Editing a minibinder against a UPF0033 domain protein

The target was a bacterial UPF0033 domain-containing protein.

Target sequence: MKADKTLDIKGQVCPYTFVRSKLAIEKMSLGEVLEIITDHRPASENVPKSMENEGQKVLKIEQTAEKEWRILVRKDREKKK

Starting binder sequence: SSLLEELVEMVKNLPDEDIEKVMDRMSDSDNIKMVFKEFVTEVRSGEPPPSKLSEDIIEYFLEKVEDFIEEQ

In silico complex, binder last:
């Protein structure tokens, strides 16, 4: 599955994992897929949950190495305060 | 970075009321607003700008501050 944009947040921890992911997907168009690469295990669980809570669609969560995860999120909602 | 220096210069002279207005223009995210508020506190205390902010966050904050200033 191909992504339209890749966000590499290796080395980042909470709350920067959330902030960077949200900023990235906000700039994207509906239907586009964001790939997020993290080496922070809590982010591999919590970033997908945050995306689903905001109405985006988590397509895949994949562990790609011992301390590396790949998250694919499709932008399904234009919501902005 | 030069973007960080620009952001620091713009923020250090904004009063609290204007800081709140800038935050109101930001994404509906308590995390984003918290990170911005911490940055403002560090700038006002005279500490070196935090080098840990990624360029995408710096660009976002600069955009929001510039938009606010231009609308005044």
């Amino acid at each position: 599955m191909k992504a339209d944009k890749t966000l590499d947040i290796k080395g980042q921890v909470c709350p920067y994992t959330f902030v960077r992911s949200k900023l990235a997907i906000e700039k994207m168009s509906l239907g586009e897929v964001l790939e997020i690469i993290t080496d922070h295990r809590p982010a591999s669980e919590n970033v997908p949950k945050s995306m689903e809570n905001e109405g985006q669609k988590v397509l895949k969560i994949e562990q790609t190495a011992e301390k590396e995860w790949r998250i694919l999120v499709r932008k399904d909602r234009e919501k902005k305060k | 970075s030069s973007l960080l220096e620009e952001l620091v210069e713009m923020v250090k002279n904004l009063p609290d009321e204007d800081i709140e207005k800038v935050m109101d223009r930001m994404s509906d995210s308590d995390n984003i607003k918290m990170v911005f508020k911490e940055f403002v506190t560090e700038v006002r205390s005279g500490e070196p700008p935090p080098s840990k902010l990624s360029e995408d966050i710096i660009e976002y904050f600069l955009e929001k501050v510039e938009d606010f200033i231009e609308e005044q």

All structures and binding changes here were predicted by computation, not measured.

Round 1 tried S29W/M34L/S54Y/D56Q. The binder's S29 lay against target K22 and its M34 against target P15, while its S54 and D56 held target R20 by a hydrogen bond and a salt bridge. The predicted interface was far worse than that of the starting design, which remained the baseline. No reliable bound structure emerged. Added bulk or a lost grip on R20 could have been responsible.

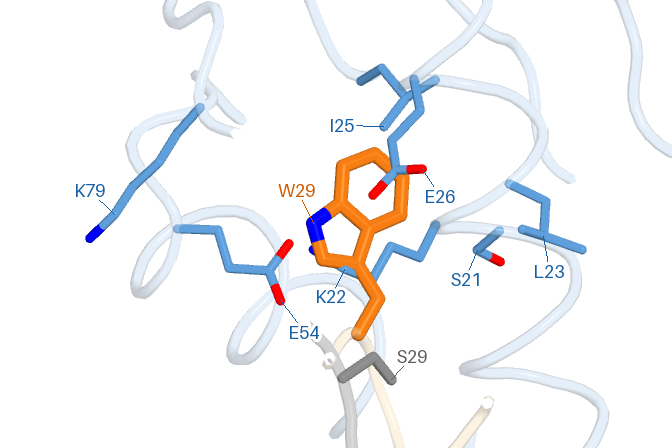
S29W overlaid on the earlier pose, with the old side chain gray, the new one orange and target residues, including K22, E26 and E54, blue. Dashes in these pictures mark polar contacts in a single prediction; the discussion ignores those that don't recur across predictions.

Round 2 made N31E/I32V/E42S/S54T. Binder N31 touched target P15 and F18, I32 touched target V19, K22 and L23, and S54 hydrogen-bonded to target R20; E42 had no steady partner. Together the edits strengthened the predicted interaction, and all four entered the baseline. E31 kept target F18, V32 kept target V19 and L23, T54 preserved the hydrogen bond, and binder I57 gained target Y16. The helices may have settled more snugly, though no single edit could be credited.

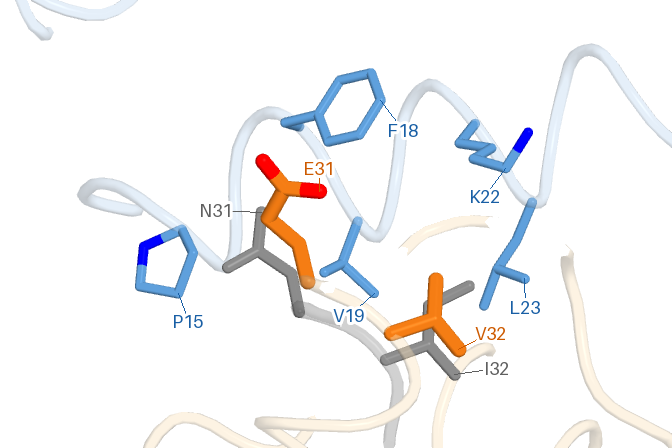
I32V and N31E beside target P15, F18, V19, K22 and L23.

Round 3 tested I57Q, in the binder's fourth helix, where isoleucine rested on target Y16, V19 and R20. The baseline was predicted to be the better binder by far, and the variant could not be placed with confidence. A polar amide probably suited this largely greasy patch poorly.

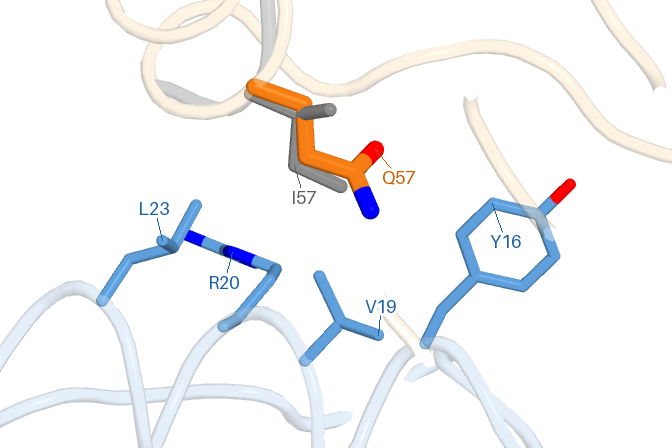
I57Q overlaid on the earlier pose, near target Y16, V19, R20 and L23.

Round 4 combined S27K/E31W/K52V/K64Q. Binder S27 hydrogen-bonded to target E26, E31 touched target F18, and K52 lay along target V13 and Y16; K64 made no lasting contact. The computed interface fell far below the baseline's. Without a dependable pose the cause stayed unclear, although tryptophan may have crowded F18.

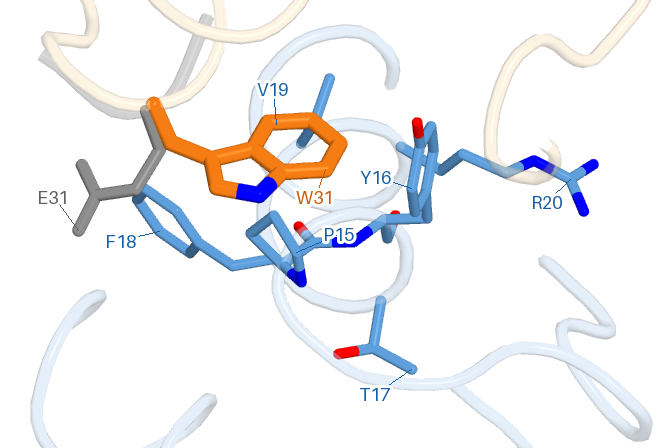
E31W overlaid on the earlier pose, near target P15, F18 and V19.

Round 5 introduced K21R/D24N/D30I/E31D. Of these binder residues, only E31 steadily touched the target, at F18. The edits weakened the predicted interaction and were dropped. D31 touched both target P15 and F18, and the other three still had no partner, so the contacts did not explain the loss.

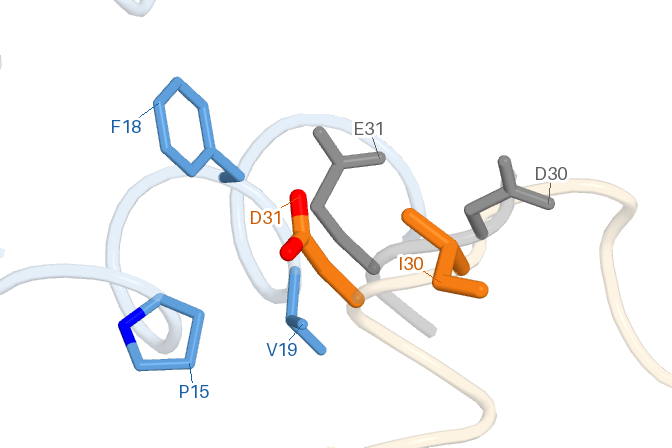
E31D and D30I with target P15, F18 and V19.

Round 6 tried E31W/P50Y/D56Y/Y60F. Binder E31 met target F18, P50 grazed target Y16, D56 formed the salt bridge to target R20, and Y60 leaned on target L23. The baseline was expected to bind far better. The variant had no trustworthy pose, perhaps because tyrosine could not replace the charge facing R20, or because tryptophan was too large at position 31.

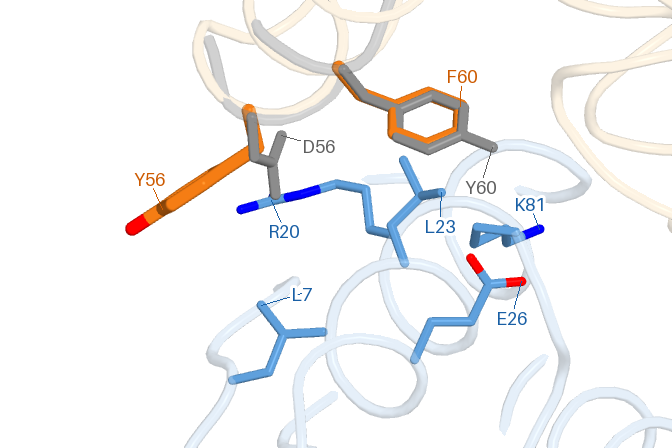
D56Y and Y60F overlaid on the earlier pose, near target R20, L23 and E26.

Round 7 made the single edit K52Q, in a binder loop where lysine lay against target V13 and Y16. The predicted interface was far better, and this became the baseline. Q52 hydrogen-bonded to the backbone of target G11 and V13, bonded to target Q12 through its own backbone, and nestled against Q12 and Y16. Glutamine's amide can both donate and accept hydrogen bonds, which likely let it pair with the exposed backbone of this target loop.

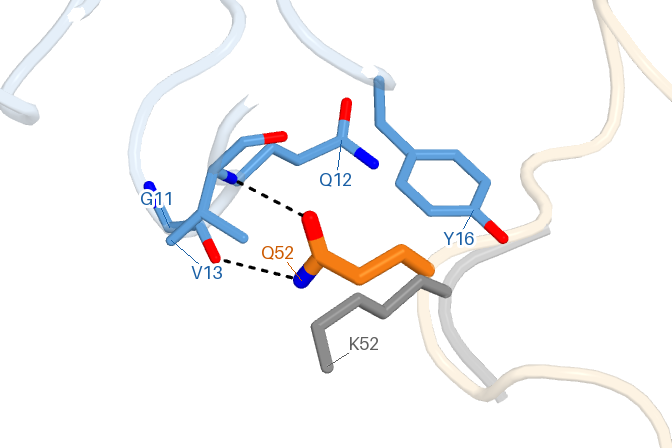
K52Q with target G11, Q12, V13 and Y16.

Round 8 tested D28M/Q52R/L53F/Y60A. Binder D28 formed a salt bridge with target K22 while sitting near the like charge of target E54. Q52 held the target loop, L53 brushed target Y16, and Y60 covered target L23. The set greatly weakened the predicted interaction and gave no convincing bound structure. Losing the glutamine's hydrogen bonds and uncovering L23 were both plausible causes.

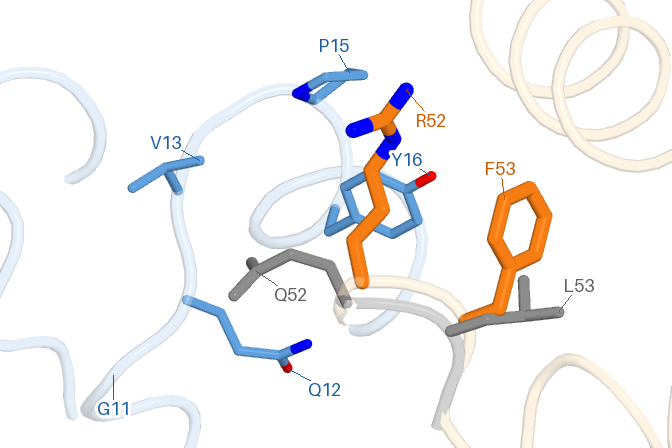
Q52R and L53F overlaid on the earlier pose, near target G11, Q12, V13 and Y16.

Round 9 brought S29T/E38D/L53I/D56N. Binder S29 touched target K22, E38 hydrogen-bonded to target Y16, L53 grazed that same tyrosine, and D56 paired with target R20. The baseline remained much the better predicted binder. T29 gained hydrogen bonds to target K22 and E54, but the shorter D38 lost Y16 and the neutral N56 lost the salt bridge. Binder S27 and I57 also let go of target E26 and Y16, respectively. The losses apparently outweighed the gains.

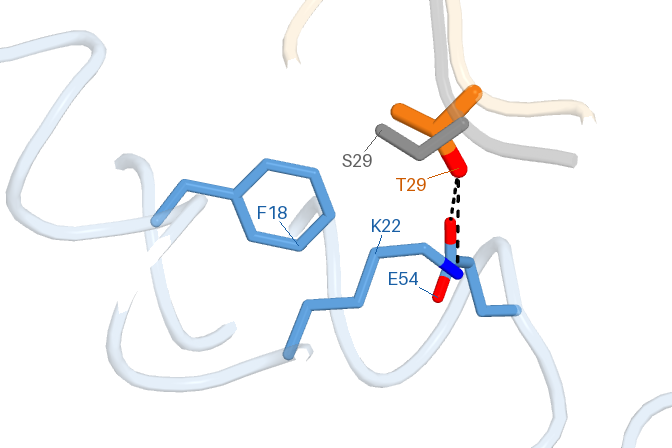
S29T with target F18, K22 and E54.

Round 10 tried M10L/M23R/S51A/L53I. Binder L53 lightly touched target Y16, and the others had no steady contact. The computed interface improved, and all four edits were carried forward. Their own contacts were unchanged, leaving the gain largely unexplained, though binder V32 picked up target K22. The S27 and I57 contacts lost in round 9 vanished here too, suggesting that both were dispensable.

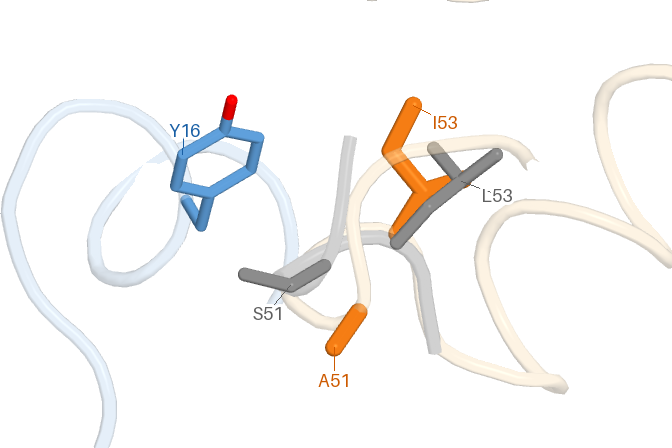
L53I and S51A with target Y16.

Round 11 tested D30P, at a residue early in the binder's third helix with no regular target partner. The variant was predicted to roughly match the baseline and was not kept. P30 made no steady contact either, and proline is often tolerated in a helix's first turn, which may explain the result.

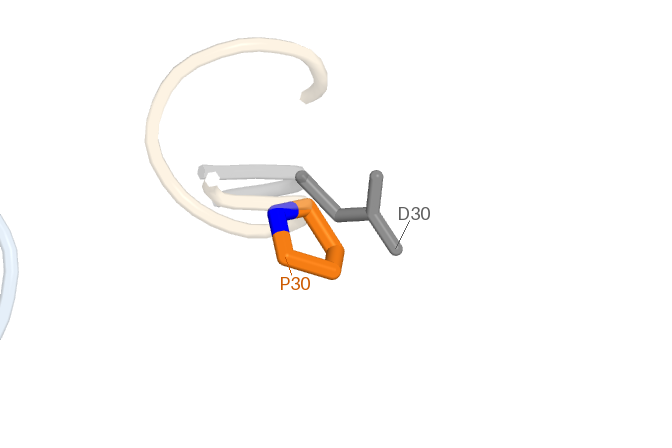
D30P, with no target residue close enough to draw.

Round 12 made Q52Y, replacing the binder glutamine that bonded to the backbone of target G11 and V13. This weakened the modelled interaction, so Q52 stayed. Y52 lay against target Q12, V13 and Y16 and kept its backbone bond to Q12, but the bonds to G11 and V13 disappeared. As with lysine, packing seemed a poor substitute for the amide.

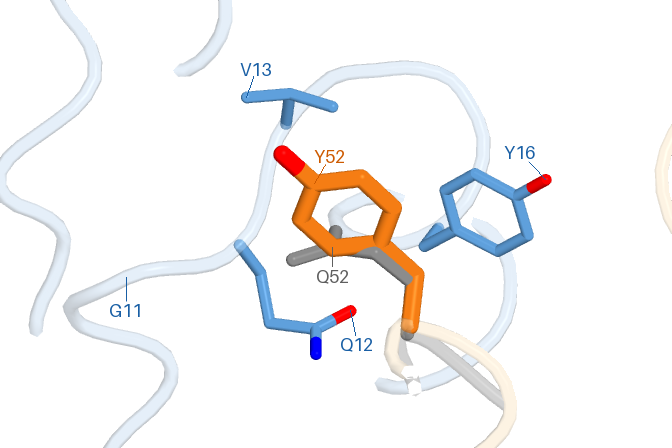
Q52Y with target G11, Q12, V13 and Y16.

Round 13 combined E31D/V32L/I53L/Y60R. Binder E31 touched target P15 and F18, V32 sat on target V19 and K22, I53 brushed target Y16, and Y60 met target L23. The predicted interface was far worse than the baseline's. D31 and R60 gained salt bridges to target K22 and E26, but R60 sat near the like charge of target K79, and L32 only skimmed V19. Binder S29 and D56 also lost packing against the target. The new charge pairs probably could not make up for a looser fit.

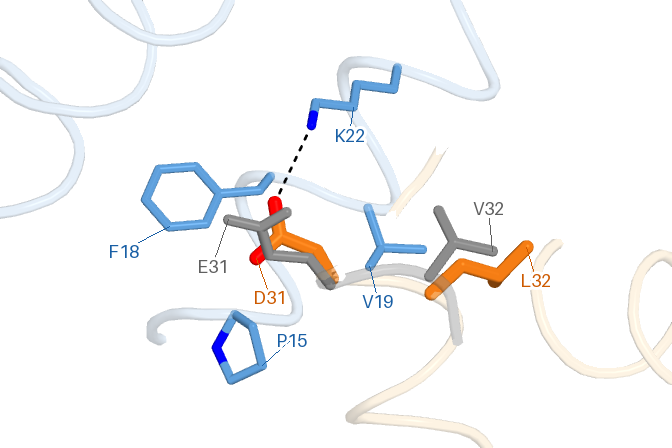
E31D and V32L with target P15, F18, V19 and K22.

Round 14 tried E31L/E38V/T54W/D56Q. Binder E31 rested on target P15 and F18, E38 bonded to target Y16, and T54 and D56 held target R20. The edits sharply weakened the predicted interaction, leaving no reliable pose. Removing the polar partners of both Y16 and R20 was a likely reason.

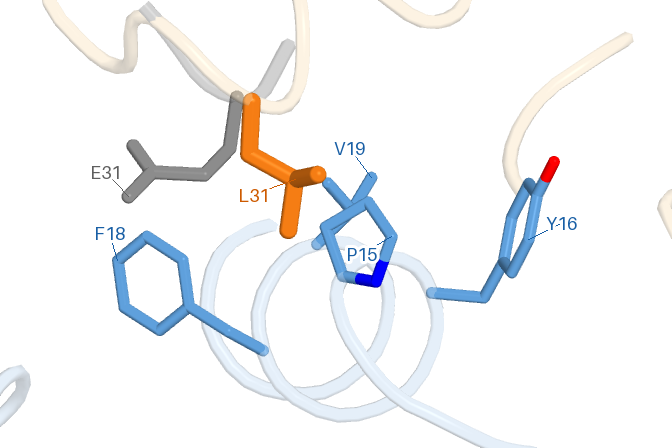
E31L overlaid on the earlier pose, near target P15, Y16, F18 and V19.

Round 15 tested K12R in the binder's first helix, where lysine had no steady target contact. The variant was expected to bind about as well as the baseline, which stayed unchanged. Arginine kept the charge and likewise found no partner, so the interface presumably felt little difference.

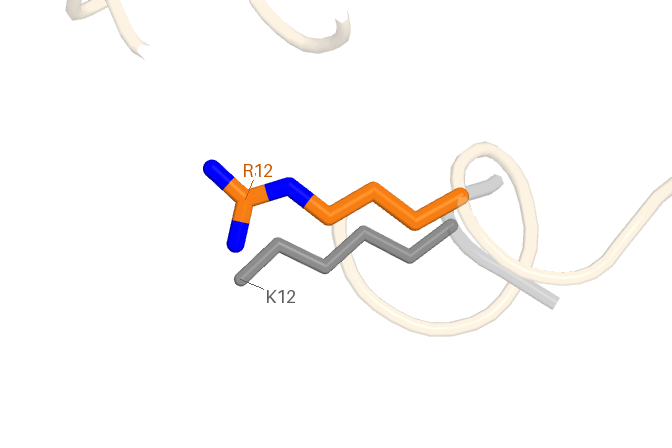
K12R, with no target residue near enough to show.

Round 16 made E31A, where the binder's glutamate touched target P15 and F18. The computed interface was about equal to the baseline's, and E31 stayed. Alanine still reached F18, suggesting that glutamate's charge and length contributed little.

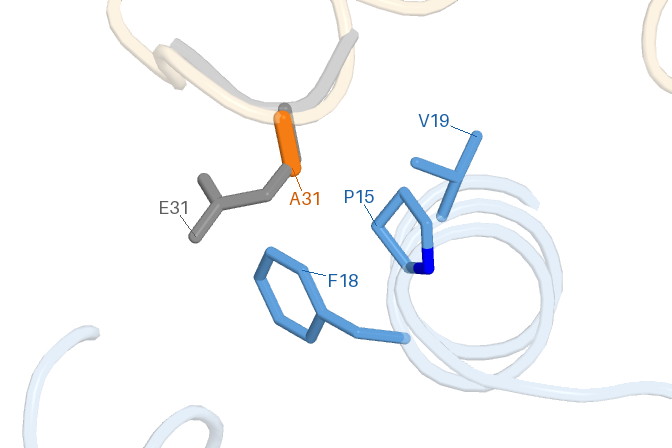
E31A with target P15, F18 and V19.

The best design was the one from round 10, carrying M10L/M23R/N31E/I32V/E42S/S51A/K52Q/L53I/S54T. It had a confidently modelled interface and was predicted to bind far better than the start.

Final binder sequence: SSLLEELVELVKNLPDEDIEKVRDRMSDSDEVKMVFKEFVTSVRSGEPPPAQITEDIIEYFLEKVEDFIEEQ

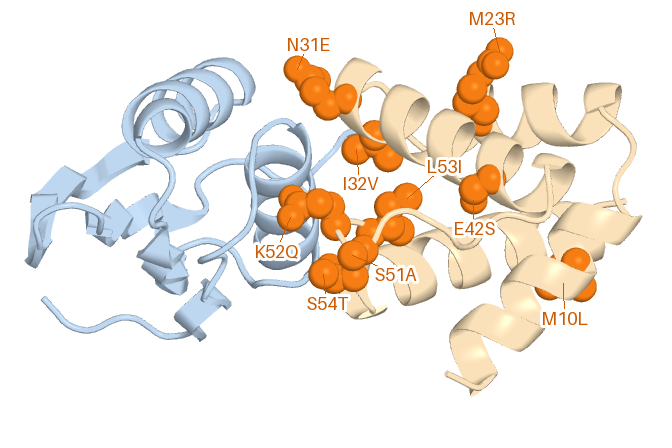
The final complex, with the target pale blue, the binder pale orange and side chains that differ from the start as orange spheres.

The predictions most clearly favored two binder residues, each tested alone. One was glutamine at 52, which hydrogen-bonded to the backbone of target G11 and V13 and beat both lysine and tyrosine. The other was hydrophobic isoleucine at 57, against target V19 and R20, where glutamine did far worse.

Grouped edits gave less certain support to the rest. They favored an acidic D56 and a small hydroxyl side chain at 54 for target R20, a glutamate at 38 long enough to reach target Y16, a compact V32 against target V19 and K22, and Y60 over target L23. Binder position 31 accepted glutamate or alanine beside target F18, whereas every set with tryptophan, leucine or aspartate there lost ground. Overall, the predictions favored keeping the charge at 56, avoiding large aromatics at 29, 31 and 54, and not trading close packing for extra salt bridges.